# Point mutations in a nanobody modelled against a Citrobacter monooxygenase

The target was an antibiotic biosynthesis monooxygenase from Citrobacter, possibly a single domain of the protein, with this sequence: MENTQLLVIAHYYSRQGMGDKVNEELRLLAQASRQEPENIAYEFFRSTEDGDRFVIIETYRCEQGLEIHRQTEHFQRIGVGIINPLLERKEVKSFLTHADAPRS

The site combined a helical surface with an adjoining strand and nearby loops. The binder was a nanobody (VHH) of 120 residues, with this starting sequence: QVQLVESGGALVQPGGSLRLSCAASGFSVSDYDMSWYRQAPGKEREWVAAIAKKRGFKSYEDSVKGRFTISRDDARNTVYLQMNSLKPEDTAVYYCARLDNNGYYLRTYWGQGTQVTVSS

Here is the predicted structure of the unmutated complex.
């Protein structure tokens, strides 16, 4: 009976040819992120048409979940320290949502 | 005014070493993620190494691991790339970059580049 959750959709655009490395690091980041108390789901998907392109879908129990996620050791080490330099750009949007759990 | 000035590029023989410097002004290098990229003639600019803001976690592209080391001197406001065991394939213009990450967008600010040539 959860009324409000935070949905985050992140688009990662890897620098040309970096998709395999980004994929490898996203697997590690996703594993760690799922252990965060506020995380409901952390899933990522690689485009079948562009191997350098990813979408990450994150769901948190509260609006503060994304900022808490960004302060974690694993996000700072993997997300900031490794993945960001491999990206040409990223675009992140968040949305408050009602009464829905992530797909299970 | 934000400025990045690379220096130290040179002609060097295979197996040699070189240290590149990126002198920053207008900001503190410890407050931003800093990276090196390179661009060979006719190729896309590619990432080489990065050092994260504050704690300084370092990361490297696979082909340079064990040969290149990124470092930072906060007192001199300078980022370095130590390049050892240089190969002809390392020939490129090397660019220092500041990565601005606000959590929603990522932007890259470039220096002017310094030429490294590895040739017999």
């Amino acid at each position: 009976m959860e009324n409000t959750q935070l949905l985050v959709i992140a688009h990662y655009y890897s620098r040309q040819g970096m998709g395999d490395k980004v994929n490898e690091e996203l697997r590690l980041l996703a594993q760690a992120s799922r252990q965060e108390p506020e995380n409901i789901a952390y899933e990522f998907f690689r485009s079948t048409e562009d191997g350098d392109r990813f979408v990450i879908i994150e769901t948190y129990r509260c609006e503060q979940g994304l900022e808490i996620h960004r302060q974690t050791e694993h996000f700072q080490r993997i997300g900031v320290g490794i993945i960001n330099p491999l990206l040409e750009r990223k675009e992140v949007k968040s949305f408050l949502t009602h009464a829905d759990a992530p797909r299970s | 005014q934000v400025q990045l000035v690379e220096s130290g590029g040179a002609l060097v023989q295979p197996g040699g070493s070189l240290r590149l410097s990126c002198a920053a002004s207008g900001f503190s290098v410890s407050d931003y993620d800093m990276s090196w990229y390179r661009q060979a003639p006719g190729k896309e600019r590619e990432w080489v190494a990065a050092i994260a803001k504050k704690r300084g976690f370092k990361s490297y592209e696979d082909s340079v691991k064990g040969r290149f080391t990124i470092s930072r001197d906060d007192a001199r406001n300078t980022v370095y790339l130590q390049m050892n065991s240089l190969k002809p394939e390392d020939t490129a213009v090397y660019y220092c970059a500041r990565l601005d990450n606000n959590g929603y967008y990522l932007r890259t600010y470039w220096g002017q580049g310094t030429q490294v040539t590895v040739s017999s």

Residues are numbered sequentially along each chain, not by an antibody scheme. On the target, the site included L66, R70, R77, V80, G81, N84, P85 and L86 in helices, R89 through S94 in the strand, and R15, Q16 and L87 in loops. None of these nanobodies was made or assayed, and all structures and binding effects are predictions. Each mutant was built from, and compared with, the best design up to that point, called the incumbent.

(1) S35R, in CDR1, ranked far lower than the starting design. S35 had only grazed target P85, and with arginine the binder could not be placed reliably. A long, charged side chain probably had no room beside the proline.

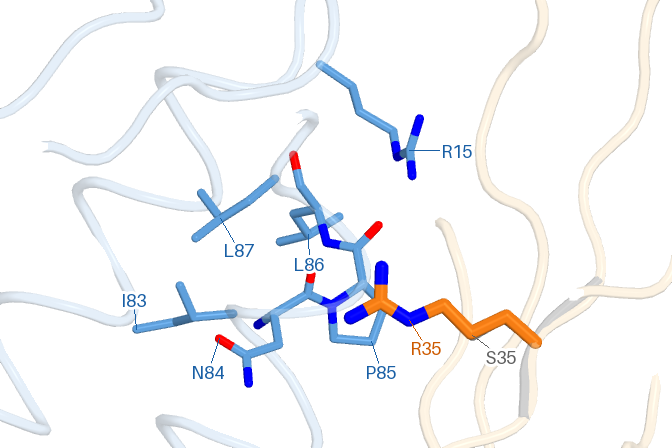
S35R laid onto the earlier design's pose, with the old side chain in gray, the new one in orange, and target residues, including R15, N84, P85 and L86, in blue. Here and below, any dashes link polar atoms that lie close in one sampled model; the text follows the consensus of the predictions, so the two can differ.

(2) F57Y, in CDR2, left computed binding about the same and was not kept. The phenylalanine had rested against target R77 and G81, whereas the tyrosine lay against Q76 and R77. Either ring appeared to suit this helical surface, with no evident benefit from the hydroxyl.

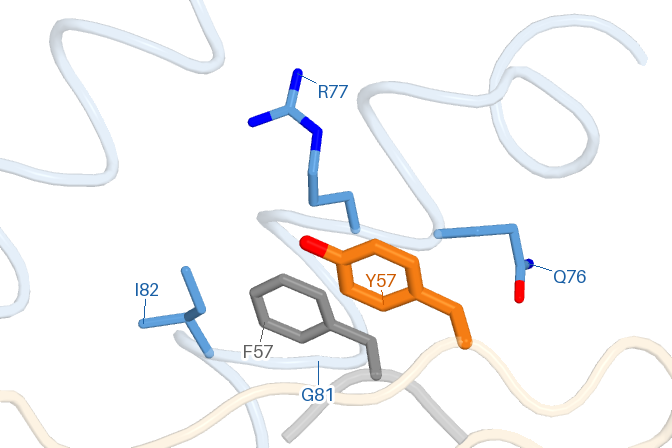
F57Y beside target Q76, R77, G81 and I82.

(3) With L106T, in CDR3, predicted affinity fell sharply. L106 had packed against target N84 and K90, and the mutant gave no dependable model of the complex. Lysine offers a nonpolar stretch below its charged tip, which leucine could presumably cover better than the shorter, more polar threonine.

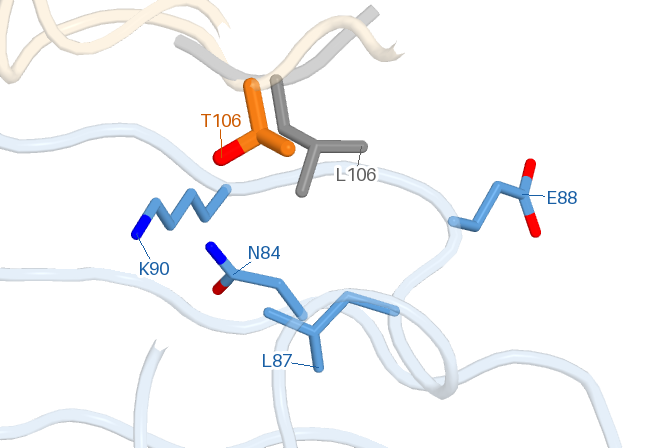
L106T with target N84, L87, E88 and K90.

(4) Y105T, in CDR3, ranked higher and became the incumbent. The tyrosine had lain against target E91, while the threonine merely brushed K90. Elsewhere, binder E44 gained a hydrogen bond to target Q16. Reduced local contact did not readily explain the gain, although a small polar residue may have suited the loop better.

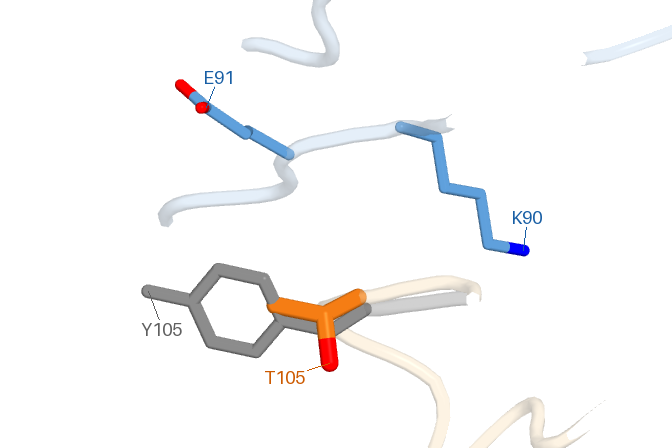
Y105T near target K90 and E91.

(5) Predicted affinity rose with Y104W, and this CDR3 mutation was carried forward alongside Y105T. Both residues formed a backbone-to-backbone hydrogen bond with target V92. The tyrosine had packed on V92 alone, but the tryptophan also reached L66, K93 and S94. Its larger ring system probably helped by spanning strand and helix, and the gain came despite loss of the hydrogen bond between binder E44 and target Q16.

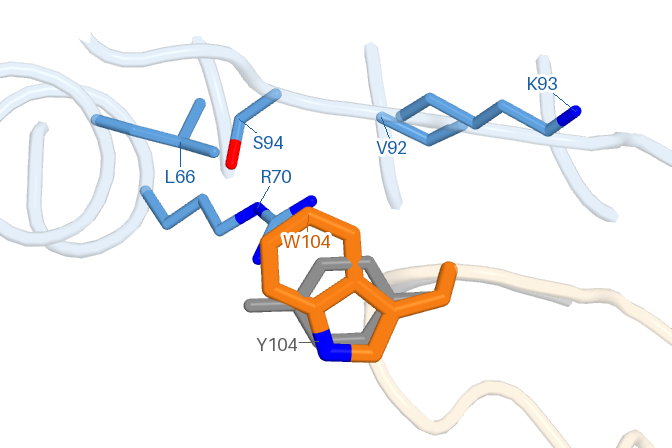
Y104W with target L66, R70, V92, K93 and S94.

(6) The modelled interface deteriorated with W104I. Isoleucine preserved the backbone hydrogen bond to target V92 but gave up the packing on L66, V92, K93 and S94. New contact between binder Y37 and target P85 did not compensate. Hydrophobicity alone seemed insufficient here without a broad, flat side chain.

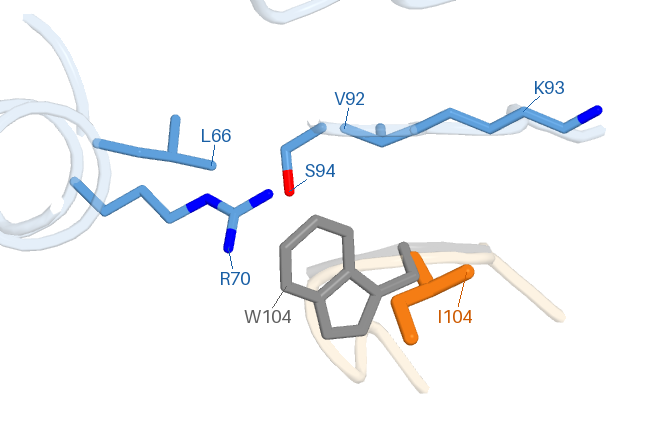
W104I with target L66, R70, V92, K93 and S94.

(7) G103N, in CDR3, sent computed binding far down. The backbone hydrogen bond to target R70 persisted, the asparagine added its own hydrogen bond and packing with R70, and binder N101 gained a hydrogen bond to target N84. These contacts did not explain the loss. One possibility is that the loop needed a backbone conformation most easily adopted by glycine.

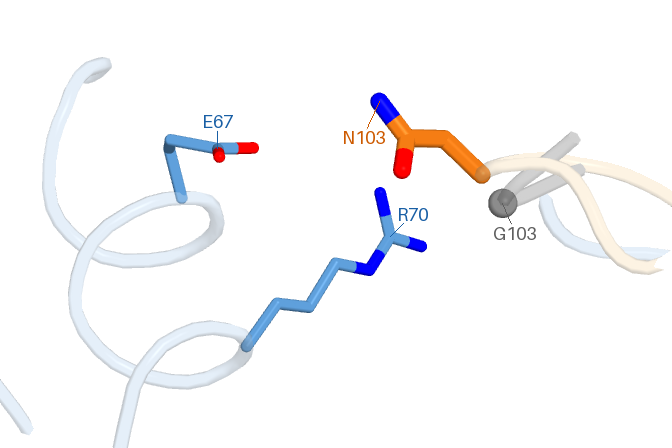
G103N beside target E67 and R70.

(8) L99M, in CDR3, ranked far lower than the incumbent. Leucine had packed on target P85, and methionine touched both P85 and N84, so lost contact was not the explanation. The branched shape of leucine may have fitted this space better than a longer, more flexible chain.

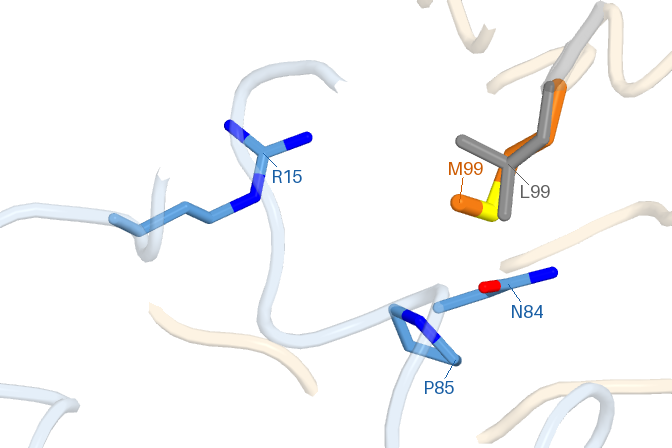
L99M with target R15, N84 and P85.

(9) F57Y, now made on the Y104W+Y105T incumbent, again left the ranking essentially unchanged. Packing moved from target R77 and G81 to Q76. The result suggested that an aromatic ring could shift along this helix at little cost, and F57 was retained.

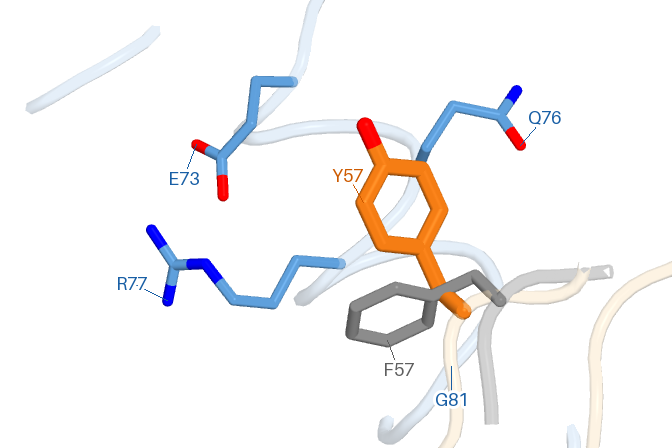
F57Y with target E73, Q76, R77 and G81.

(10) Predicted affinity fell steeply with T105V. Both residues made only glancing contact with target K90, but the mutant lost the hydrogen bond from binder N101 to that lysine. Valine is nearly the same shape as threonine, with a methyl in place of the hydroxyl. The hydroxyl may therefore have helped to organize CDR3, or simply suited a position open to water.

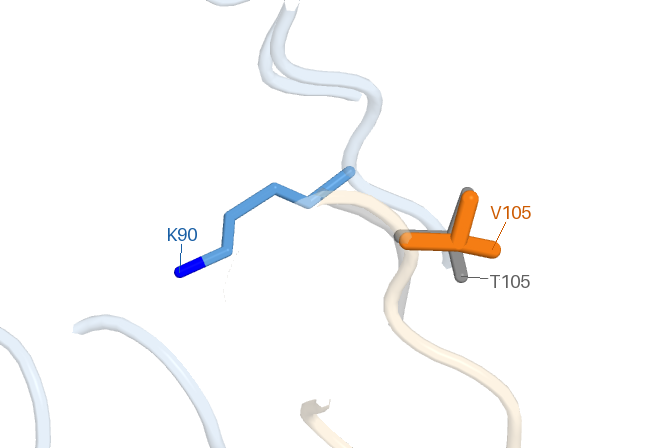
T105V next to target K90.

(11) N101D, in CDR3, improved the modelled interface, making N101D+Y104W+Y105T the incumbent. The asparagine had been hydrogen bonded to target K90. Aspartate formed a salt bridge with that lysine and a hydrogen bond with target N84. The likely benefit was a complementary charge introduced with almost no change in size or reach.

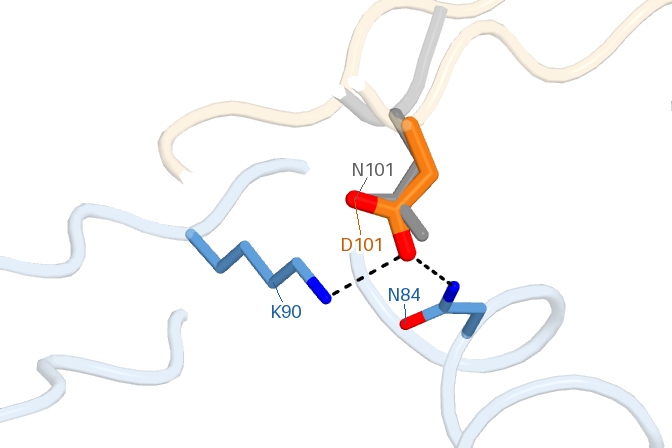
N101D with target N84 and K90.

(12) Computed binding went down with the reversion W104Y. Tyrosine kept the backbone hydrogen bond to target V92, but the packing on L66, V92, K93 and S94 disappeared. Tryptophan thus outranked tyrosine in both backgrounds, supporting the inference that its wider coverage mattered.

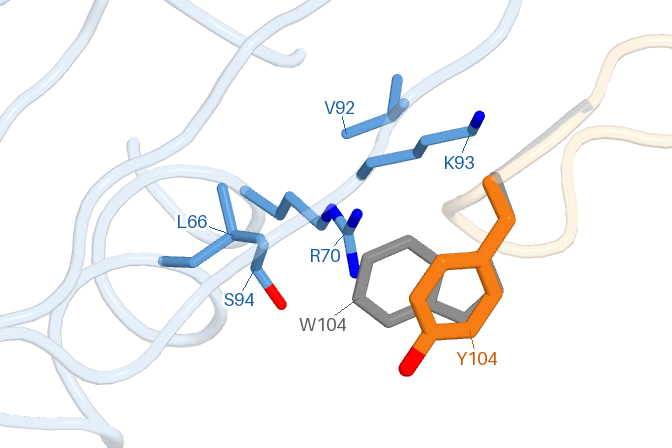
W104Y with target L66, R70, V92, K93 and S94.

(13) S59A, in CDR2, ranked lower. Serine had both rested against target G81 and hydrogen bonded to its backbone, whereas alanine kept only the packing. Because the mutation removed just the hydroxyl, the missing hydrogen bond was the most plausible cause.

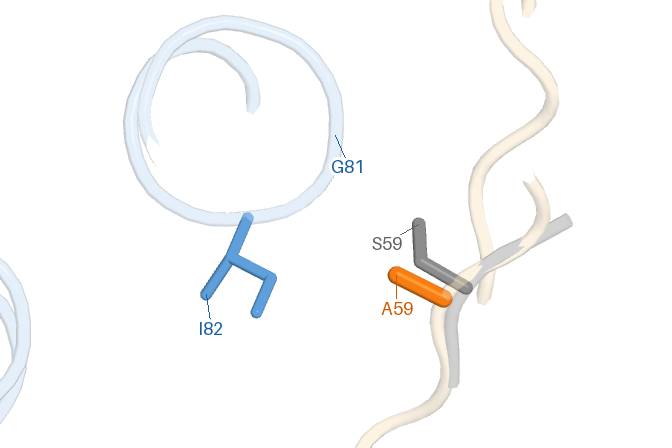
S59A beside target G81 and I82.

(14) L99Y caused a large fall in predicted affinity. Where leucine had sat against target P85, tyrosine left the complex without a trustworthy arrangement. A bulky, rigid ring was probably hard to accommodate at a position where even methionine had fared badly.

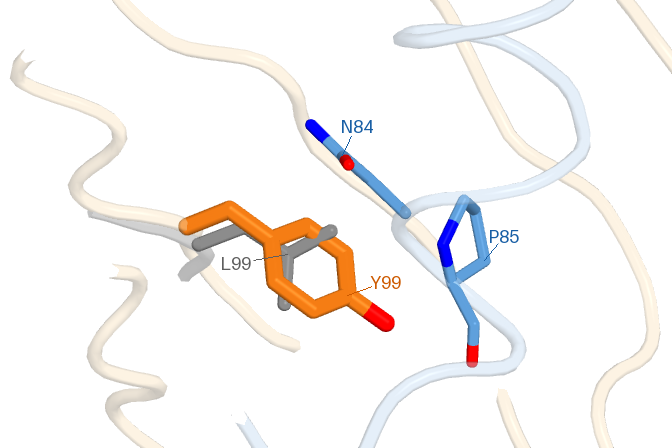
L99Y with target N84 and P85.

(15) With T108E, in CDR3, the modelled interface deteriorated markedly. A hydrogen bond to target R15 became a salt bridge, and binder D33 gained contact with target V80. However, packing was lost between binder E44 and target Q16, and between binder L106 and target L87. Accommodating the longer glutamate may have shifted the binder at a cost greater than the charge pair could repay.

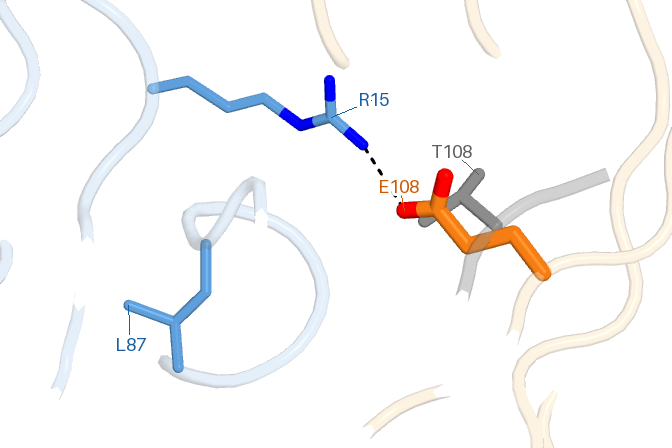
T108E near target R15 and L87.

(16) L99H ranked far lower than the incumbent. Leucine had contacted target P85, but no reliable binding geometry emerged for the histidine mutant. A flexible chain, a large ring and a smaller polar ring had now all fared much worse, pointing to a close fit around the nonpolar, branched leucine.

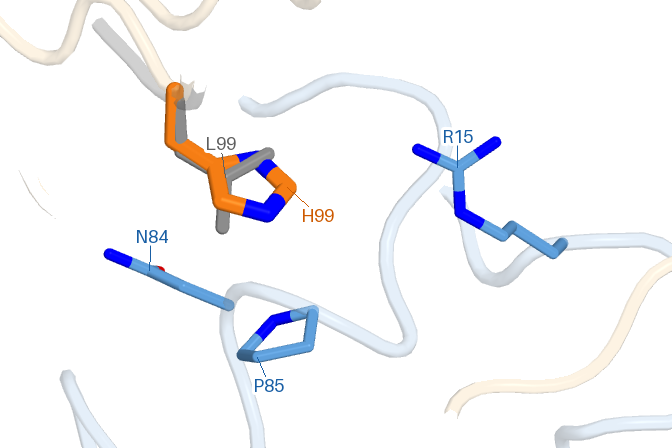
L99H laid onto the earlier design's pose, with target R15, N84 and P85.

(17) S59R brought computed binding down. The serine's hydrogen bond and packing with target G81 gave way to marginal contact with R77, G81 and I82. New packing of binder L99 on target N84, and of binder W104 on target R70, did not offset this. As with alanine, loss of the bond to the target backbone was a likely cause, and a positive charge near R77 may have added to it.

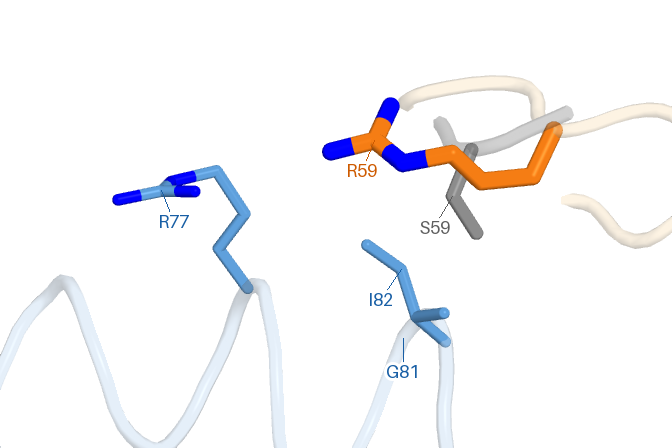
S59R with target R77, G81 and I82.

(18) Predicted affinity fell substantially with D101E. Glutamate maintained the salt bridge to target K90 and also packed against it, but the hydrogen bond to target N84 was lost, as was the contact of binder L106 with target L87. Since the charge was unchanged, the extra methylene probably disturbed a geometry that suited the shorter aspartate.

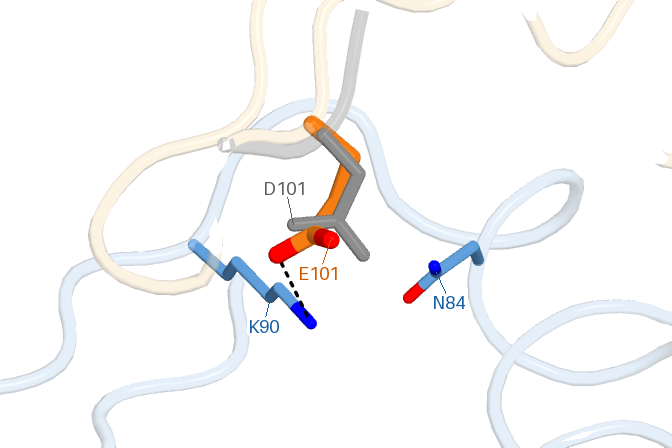
D101E with target N84 and K90.

(19) A52T, in CDR2, ranked higher and was kept. Alanine had made no consistent contact with the target, whereas threonine packed against target V80. Its slightly larger, methyl-bearing side chain probably closed a gap next to this nonpolar residue.

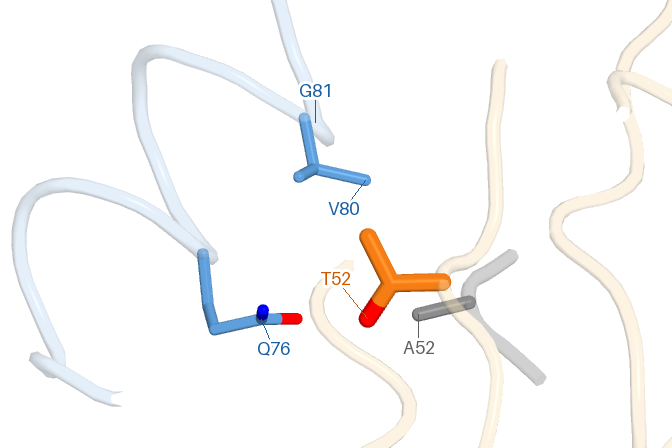
A52T beside target Q76, V80 and G81.

The best design overall was A52T+N101D+Y104W+Y105T, which ranked far higher than the start and had a confidently predicted interface. Its sequence was: QVQLVESGGALVQPGGSLRLSCAASGFSVSDYDMSWYRQAPGKEREWVAAITKKRGFKSYEDSVKGRFTISRDDARNTVYLQMNSLKPEDTAVYYCARLDDNGWTLRTYWGQGTQVTVSS

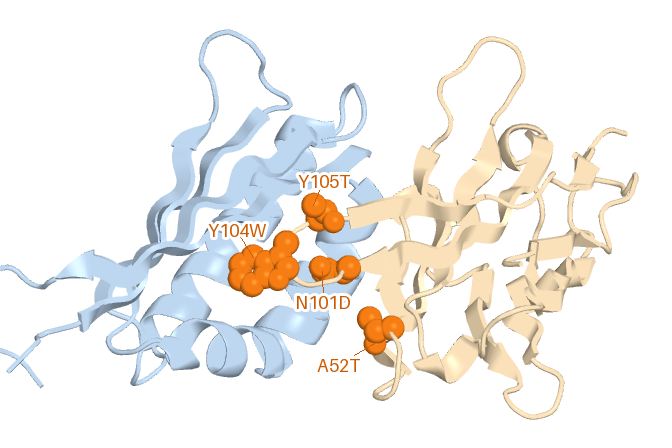
The whole final complex, with the target in pale blue, the binder in pale orange, and the side chains that differ from the start as orange spheres.

Taken together, the predictions favored a CDR3 closely fitted to the target strand and the helical residues beside it. At binder position 104 they preferred tryptophan, which paired with the backbone of target V92 while covering L66, V92 and S94. At 101 they preferred a short acid, aspartate, able to engage both target K90 and N84. Leucine was favored at 99, against target P85, and at 106, against target N84, L87 and K90. Glycine at 103 and threonine at 105 may have supported the shape of the loop, and threonine was preferred to glutamate at 108.

Along the helical surface, the predictions favored a modest side chain, threonine, at binder position 52 to reach target V80, and a serine hydroxyl at 59 for the backbone of target G81. Phenylalanine and tyrosine served about equally at 57. In the final model, framework residues Y37, E44, W47 and W110 together covered target R15, Q16, P85 and L86, and binder R55 hydrogen bonded to the backbone of target Q71, although none of these binder positions was varied.

The predictions disfavored arginine at 35 or 59, removal of the hydroxyl at 59 or 105, smaller side chains at 104 or 106, glutamate at 101 or 108, and every replacement tried for L99 and G103. Added contacts or a new salt bridge did not by themselves raise predicted affinity, and the models appeared to reward them only when the side chain also fitted the space available.